The target is a VOC domain-containing protein. Its site is a patch of β-strands and neighbouring loops, and the binder is a 118-residue nanobody.

Target sequence: MDLFAGIPVTDLSRSAAWFDKLLGEVATFDPNDTERVWTLTDHAYVYAVVAPDDAGHGRATLFVDNLDEFLEAAAGRGVEPESSETYDNGVRKTIFRDPDGNEVGIGGGPTPENS

Starting nanobody: EVQLVESGGGLVQPGGSLTLSCAASGSDSRIIIAAWYRQAPGKKRELVAGITFDGRTSYMDSVKGRFTISRDNAKNSVYLQMNSLRAEDTAVYYCAALVSGYNPSIYWGQGTLVTVSS

Numbering runs sequentially along each chain, without an antibody scheme. The target's strands present Phe4, Glu35, Val37, Thr39, Tyr45 and Tyr47, while its loops supply residues including Asp2, Phe29, Pro31 and Asp42. All structures and effects here come from a structure prediction model, not from measurement, and real binding may differ.

Round 1 makes I32V in CDR1 and is predicted to be neutral. Valine keeps isoleucine's contacts with target Phe4 and Tyr45, so the extra carbon seems dispensable. Elsewhere, the binder's Gly101 backbone gains a hydrogen bond to target Asp42, while binder Ile33 leaves target Pro31. The starting design remains the current lead.

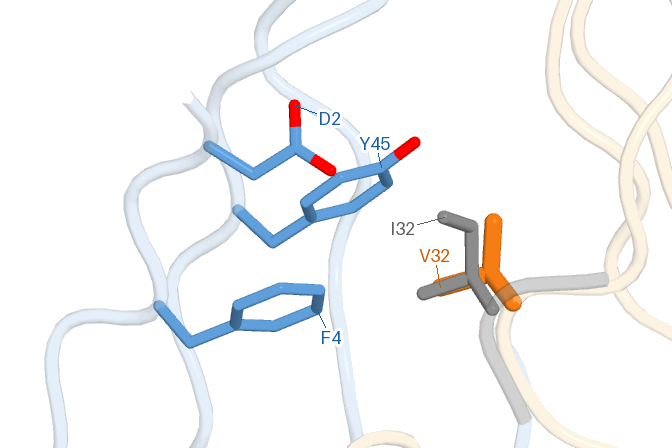
I32V, with the old side chain in gray, the new one in orange, and target Asp2, Phe4 and Tyr45 in blue. Here and below, any dashes link polar atoms that lie close in one sampled model; the discussion ignores those that don't recur across predictions.

Round 2 tries R30F, which is predicted to be strongly deleterious. This CDR1 arginine forms a salt bridge with target Asp2, something phenylalanine cannot do. The variant has no reliable modelled placement, so blaming the lost charge is an inference.

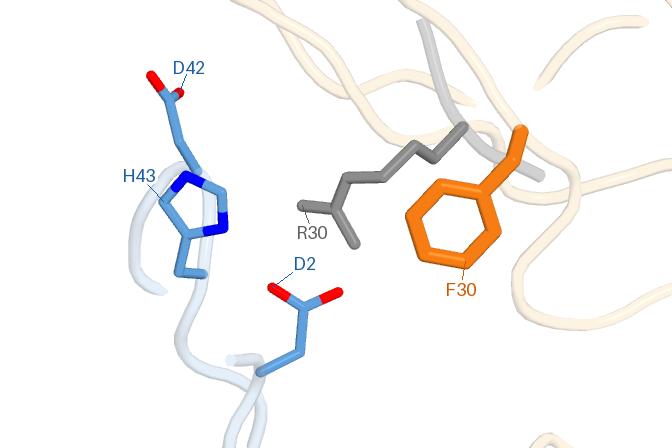
R30F beside target Asp2, Asp42 and His43.

In round 3, I33F has a strongly deleterious predicted effect. Ile33 of CDR1 nestles among target Phe29, Pro31 and Val37. The new contacts are uncertain, but a rigid aromatic ring may be too large for that space.

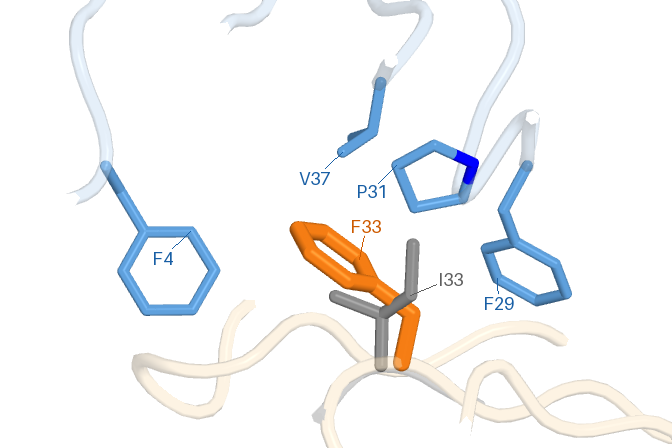
I33F with target Phe4, Phe29, Pro31 and Val37.

Round 4 introduces S100V in CDR3, and the prediction is severely deleterious. The serine only grazes target Asp42 and Tyr45, and the variant yields no dependable complex. These contacts do not explain so large an effect.

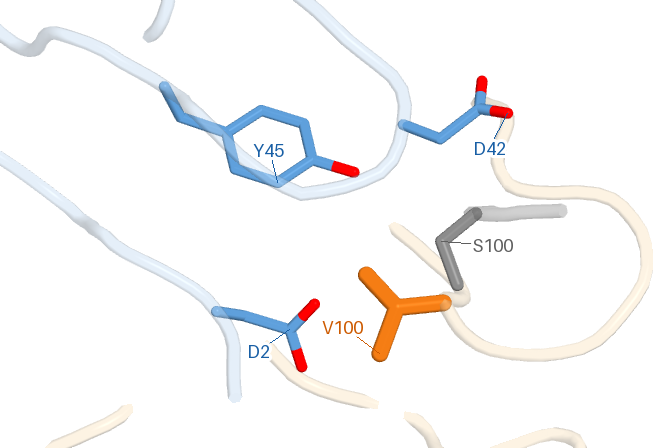
S100V near target Asp2, Asp42 and Tyr45.

Round 5 combines I32M+F53D, a pair predicted to be strongly deleterious. Binder Ile32 and CDR2's Phe53 both cover target Phe4, and reach target Tyr45 and Tyr47 respectively. A carboxylate plausibly suits this aromatic patch poorly, but the variant's arrangement is unresolved and neither replacement is isolated.

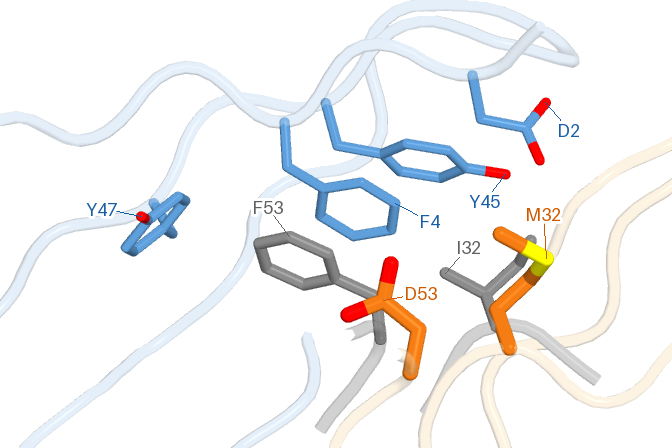
I32M+F53D with target Asp2, Phe4, Tyr45 and Tyr47.

For L98Y in round 6, the model predicts a large deleterious effect. Leu98 of CDR3 lies against target Phe29 and Tyr45. Tyrosine's longer ring and hydroxyl may not fit between them, although no trustworthy structure is available to show this.

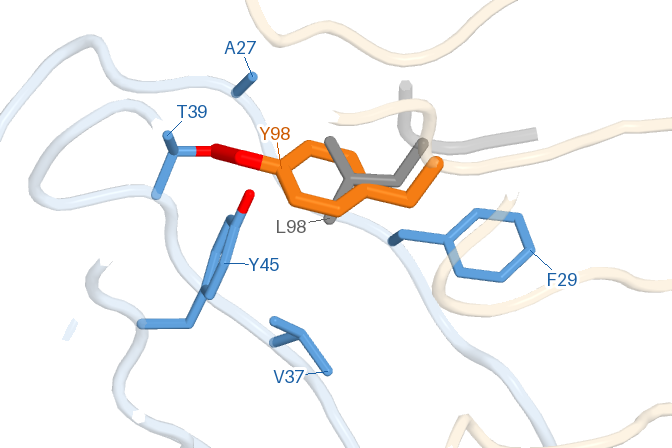
L98Y among target Phe29, Val37, Thr39 and Tyr45.

Round 7, R56Y+A96V, is predicted to be highly deleterious. The first replacement removes the CDR2 charge that pairs with target Glu35, and the second adds branching where CDR3 meets target Phe29. The nanobody can no longer be placed with confidence, and either change could be responsible.

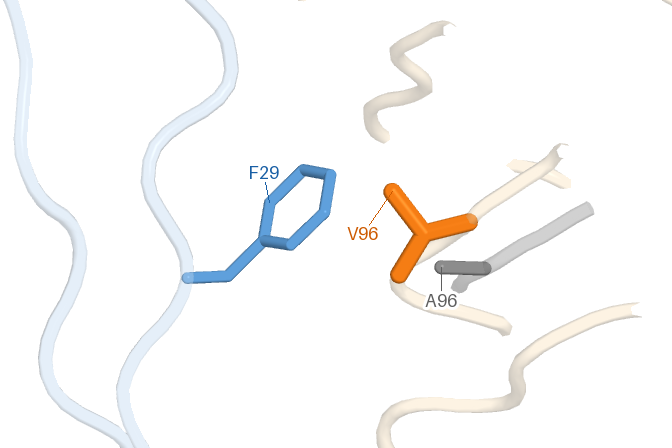
A96V next to target Phe29.

Round 8 tests F53M, which is predicted to be deleterious. Methionine stays hydrophobic but lacks the flat ring that CDR2 lays against target Phe4 and Tyr47. Its own contacts are uncertain, yet the result suggests that shape matters here as well as hydrophobicity.

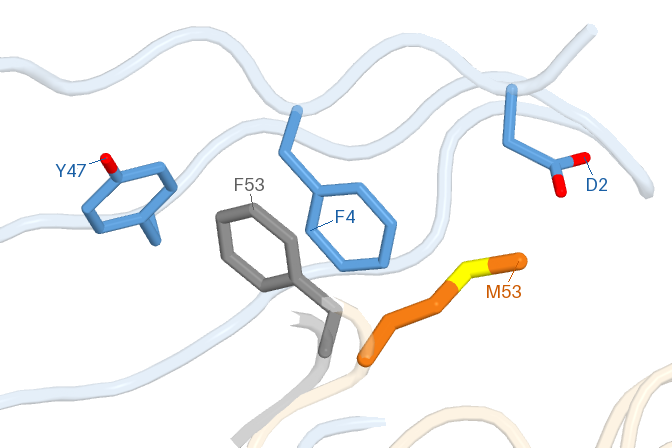
F53M with target Asp2, Phe4 and Tyr47.

Round 9 makes N103G+P104S in CDR3 and is predicted to be beneficial. Binder Asn103 has no lasting target contact, whereas the glycine hydrogen-bonds through its backbone to target Asp42. Binder Pro104 rests against target Thr39 and Asp42. Serine keeps the Thr39 contact and adds a backbone hydrogen bond to Asp42, plus side-chain bonds to Asp42 and target Tyr45. Unlike proline, it offers an amide hydrogen and a hydroxyl, which probably suit this polar edge. The two replacements enter the current lead together.

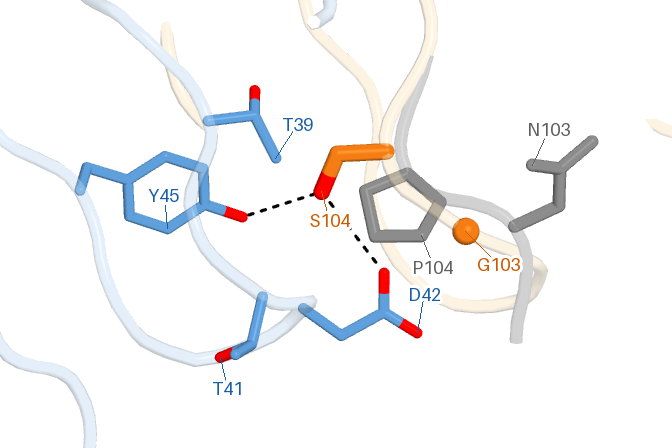
N103G+P104S with target Thr39, Thr41, Asp42 and Tyr45.

In round 10, R30S+I33L is predicted to be strongly deleterious. In the current lead, Arg30 bridges to target Asp2 and hydrogen-bonds to target His43 and the Asp42 backbone, and serine keeps none of this. Leucine retains target Phe29 but trades Pro31 and Val37 for Phe4. Binder Phe53 and Ala96 also leave target Tyr47 and Phe29 respectively, and a new bond from binder Ser100 to target Asp2 apparently does not compensate. Both replacements may contribute.

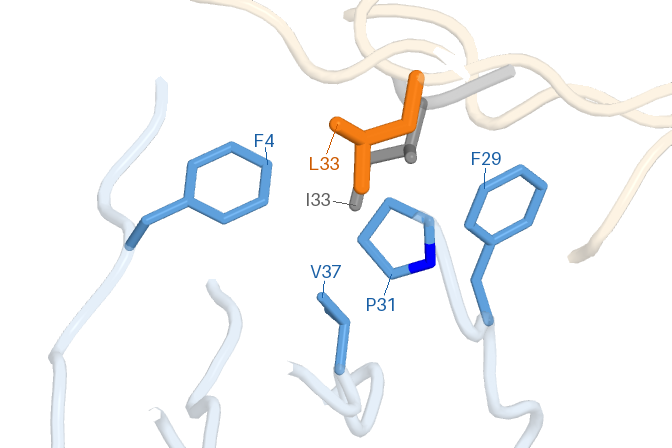
I33L among target Phe4, Phe29, Pro31 and Val37.

Round 11 brings A34L+A96W, with a severely deleterious prediction. Ala34 of CDR1 only brushes target Phe29, while binder Ala96 sits directly against it. Added bulk may crowd that ring or the nanobody's own core, but the modelled complex is too uncertain to tell.

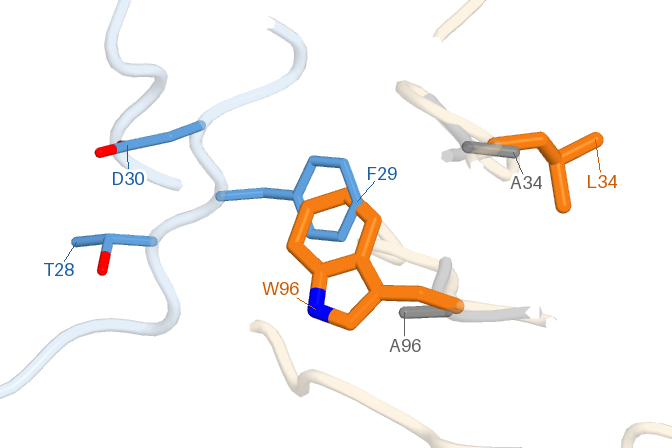
A34L+A96W laid onto the earlier design's pose, with target Thr28, Phe29 and Asp30.

Round 12 pairs S104P+I106V in CDR3, and the predicted effect is neutral. Proline gives up serine's hydrogen bonds and instead leans on target Thr39, Thr41 and Asp42. Valine keeps target Phe29 but loses Thr28, and binder Leu98 picks up target Thr39. The current lead is unchanged.

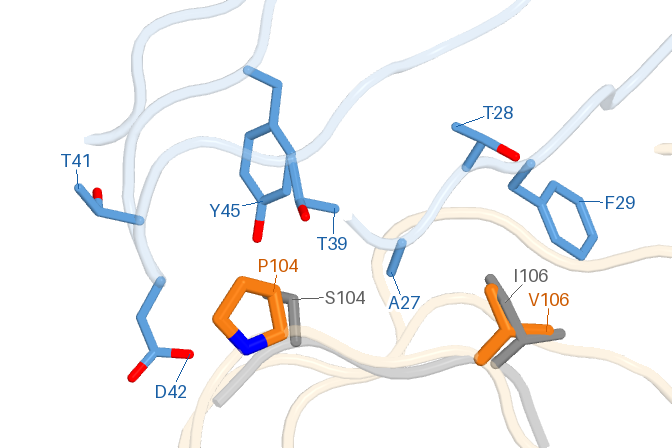
S104P+I106V with target Thr28, Phe29, Thr39, Thr41, Asp42 and Tyr45.

Round 13 takes I106V alone, which is predicted to be beneficial. The shorter side chain again drops target Thr28 and holds Phe29, while binder Ser58 regains a hydrogen bond to the target's Pro31 backbone. Less bulk may let the nanobody seat better, and Val106 joins the current lead. Comparison with round 12 also suggests that serine is preferable to proline at binder position 104.

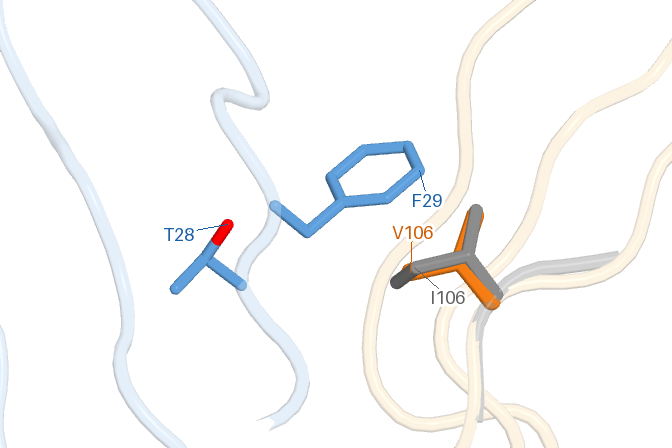
I106V beside target Thr28 and Phe29.

For round 14, Y102N+S104H, the prediction is strongly deleterious. Binder Tyr102 skims target Asp42, and asparagine makes no persistent contact. Histidine still hydrogen-bonds to target Asp42 and Tyr45, but the backbone bonds from binder positions 103 and 104 to Asp42 disappear, as does the binder's Ser58 bond. The larger ring may displace the loop, though its effect is not isolated.

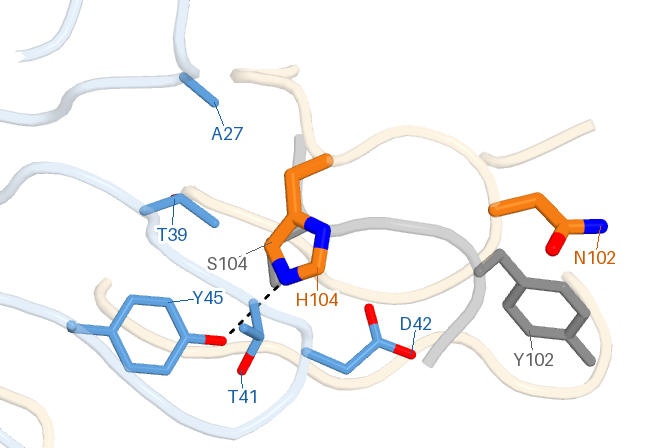
Y102N+S104H with target Thr39, Thr41, Asp42 and Tyr45.

Round 15 applies I32V+G103P and is predicted to be deleterious. Valine again preserves contact with target Phe4 and Tyr45. Proline, lacking an amide hydrogen, loses glycine's bond to target Asp42. Binder Gly101 loses its Asp42 bond too, and binder Ser104 leaves target Thr39. Since I32V is neutral in the starting design, proline is the likelier cause.

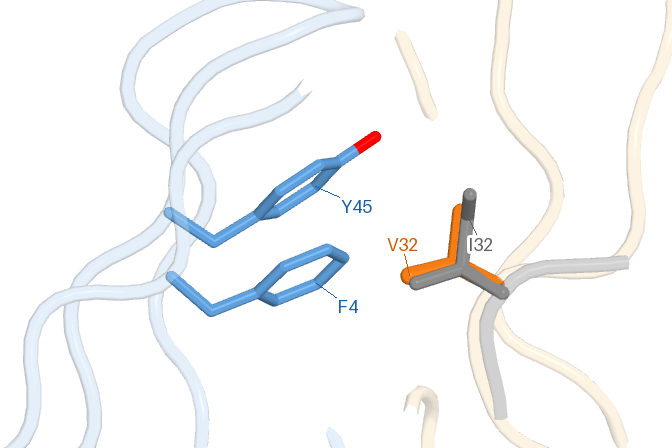
I32V against target Phe4 and Tyr45.

In round 16, the model predicts a beneficial effect for I33V. Valine keeps target Phe29 and Val37 and lets go of Pro31. No new contact explains the gain, although a compact side chain may fit more easily, consistent with the phenylalanine result in round 3. The current lead now carries Val33.

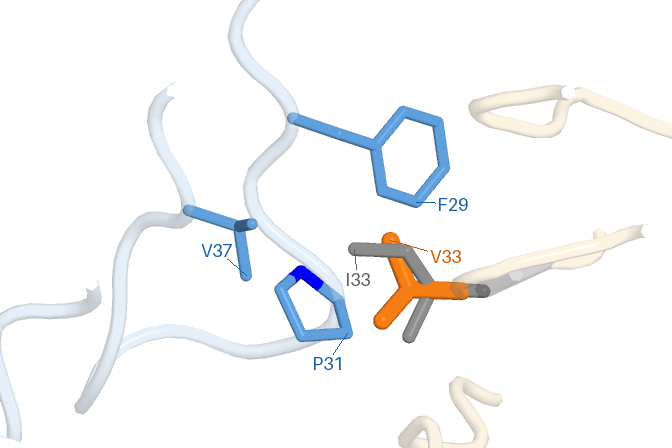
I33V with target Phe29, Pro31 and Val37.

Round 17 tries T52K in CDR2, which is predicted to be deleterious. Lysine keeps threonine's contact with target Pro31 and forms a salt bridge with target Glu35. However, binder Arg56 loses its own bridge to Glu35, and binder Val33 leaves target Val37. The new charge seems to compete for a partner that is already engaged.

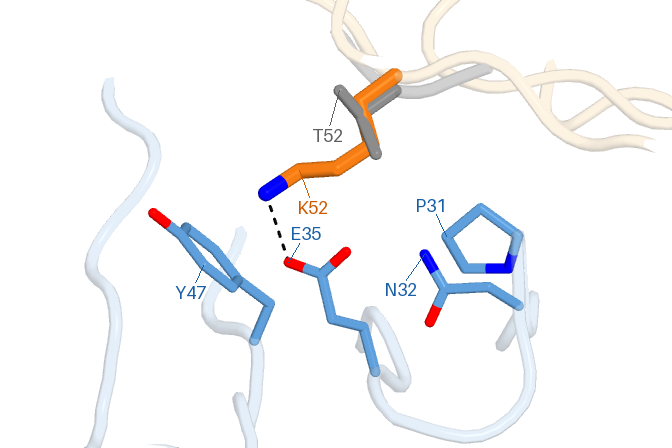
T52K near target Pro31, Asn32, Glu35 and Tyr47.

Round 18, A34Y+T52N, has a strongly deleterious predicted effect. Binder Ala34 lies at the fringe of target Phe29 and Pro31, and binder Thr52 rests on Pro31. The variant settles into no reliable arrangement. Crowding by tyrosine is plausible, but the asparagine could also matter.

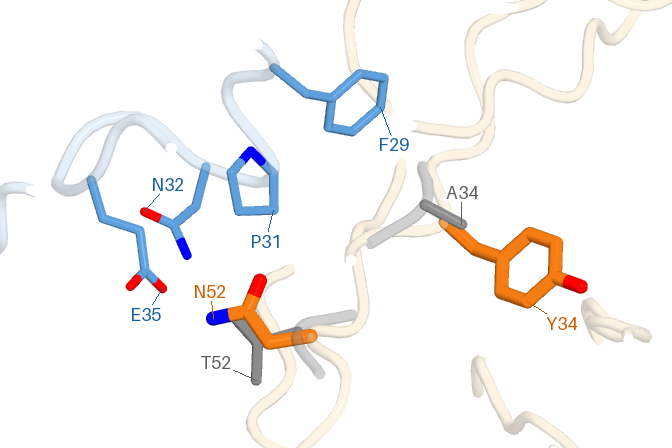
A34Y+T52N laid onto the earlier design's pose, with target Phe29, Pro31, Asn32 and Glu35.

The best design overall is the lead from round 16, carrying I33V+N103G+P104S+I106V. It is predicted to be far better than the start, and its interface is modelled with confidence.

Final nanobody: EVQLVESGGGLVQPGGSLTLSCAASGSDSRIIVAAWYRQAPGKKRELVAGITFDGRTSYMDSVKGRFTISRDNAKNSVYLQMNSLRAEDTAVYYCAALVSGYGSSVYWGQGTLVTVSS

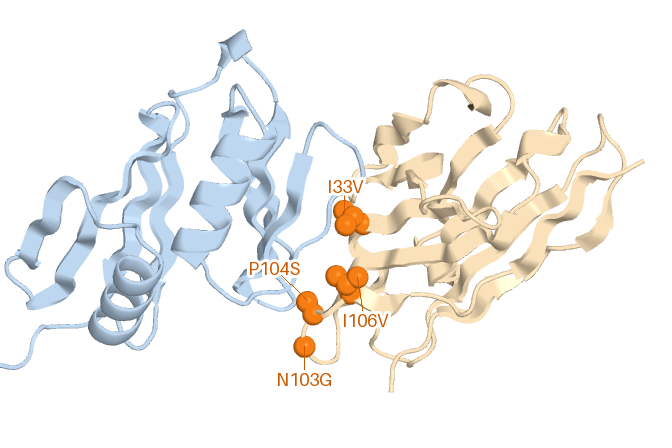
The whole final complex, with the target in pale blue, the binder in pale orange and the side chains that differ from the start as orange spheres.

The predictions favor compact hydrophobic side chains around target Phe29, supplied by binder Val33, Ala35, Ala96, Leu98 and Val106. Over target Phe4 and its neighbouring tyrosines, they favor isoleucine or valine at binder position 32 and phenylalanine at 53. The target's acidic residues need polar partners: binder Arg30 for Asp2, binder Arg56 for Glu35, and the backbone of binder Gly101, Gly103 and Ser104 for Asp42, with the serine hydroxyl also reaching target Tyr45.

They disfavor aromatic replacements at binder positions 30, 33 and 98, valine at 100, a competing lysine at 52, and changes that strip CDR3 of its backbone bonds to target Asp42. Extra bulk at binder positions 34 and 96 also looks unfavorable, though that evidence comes only from paired replacements.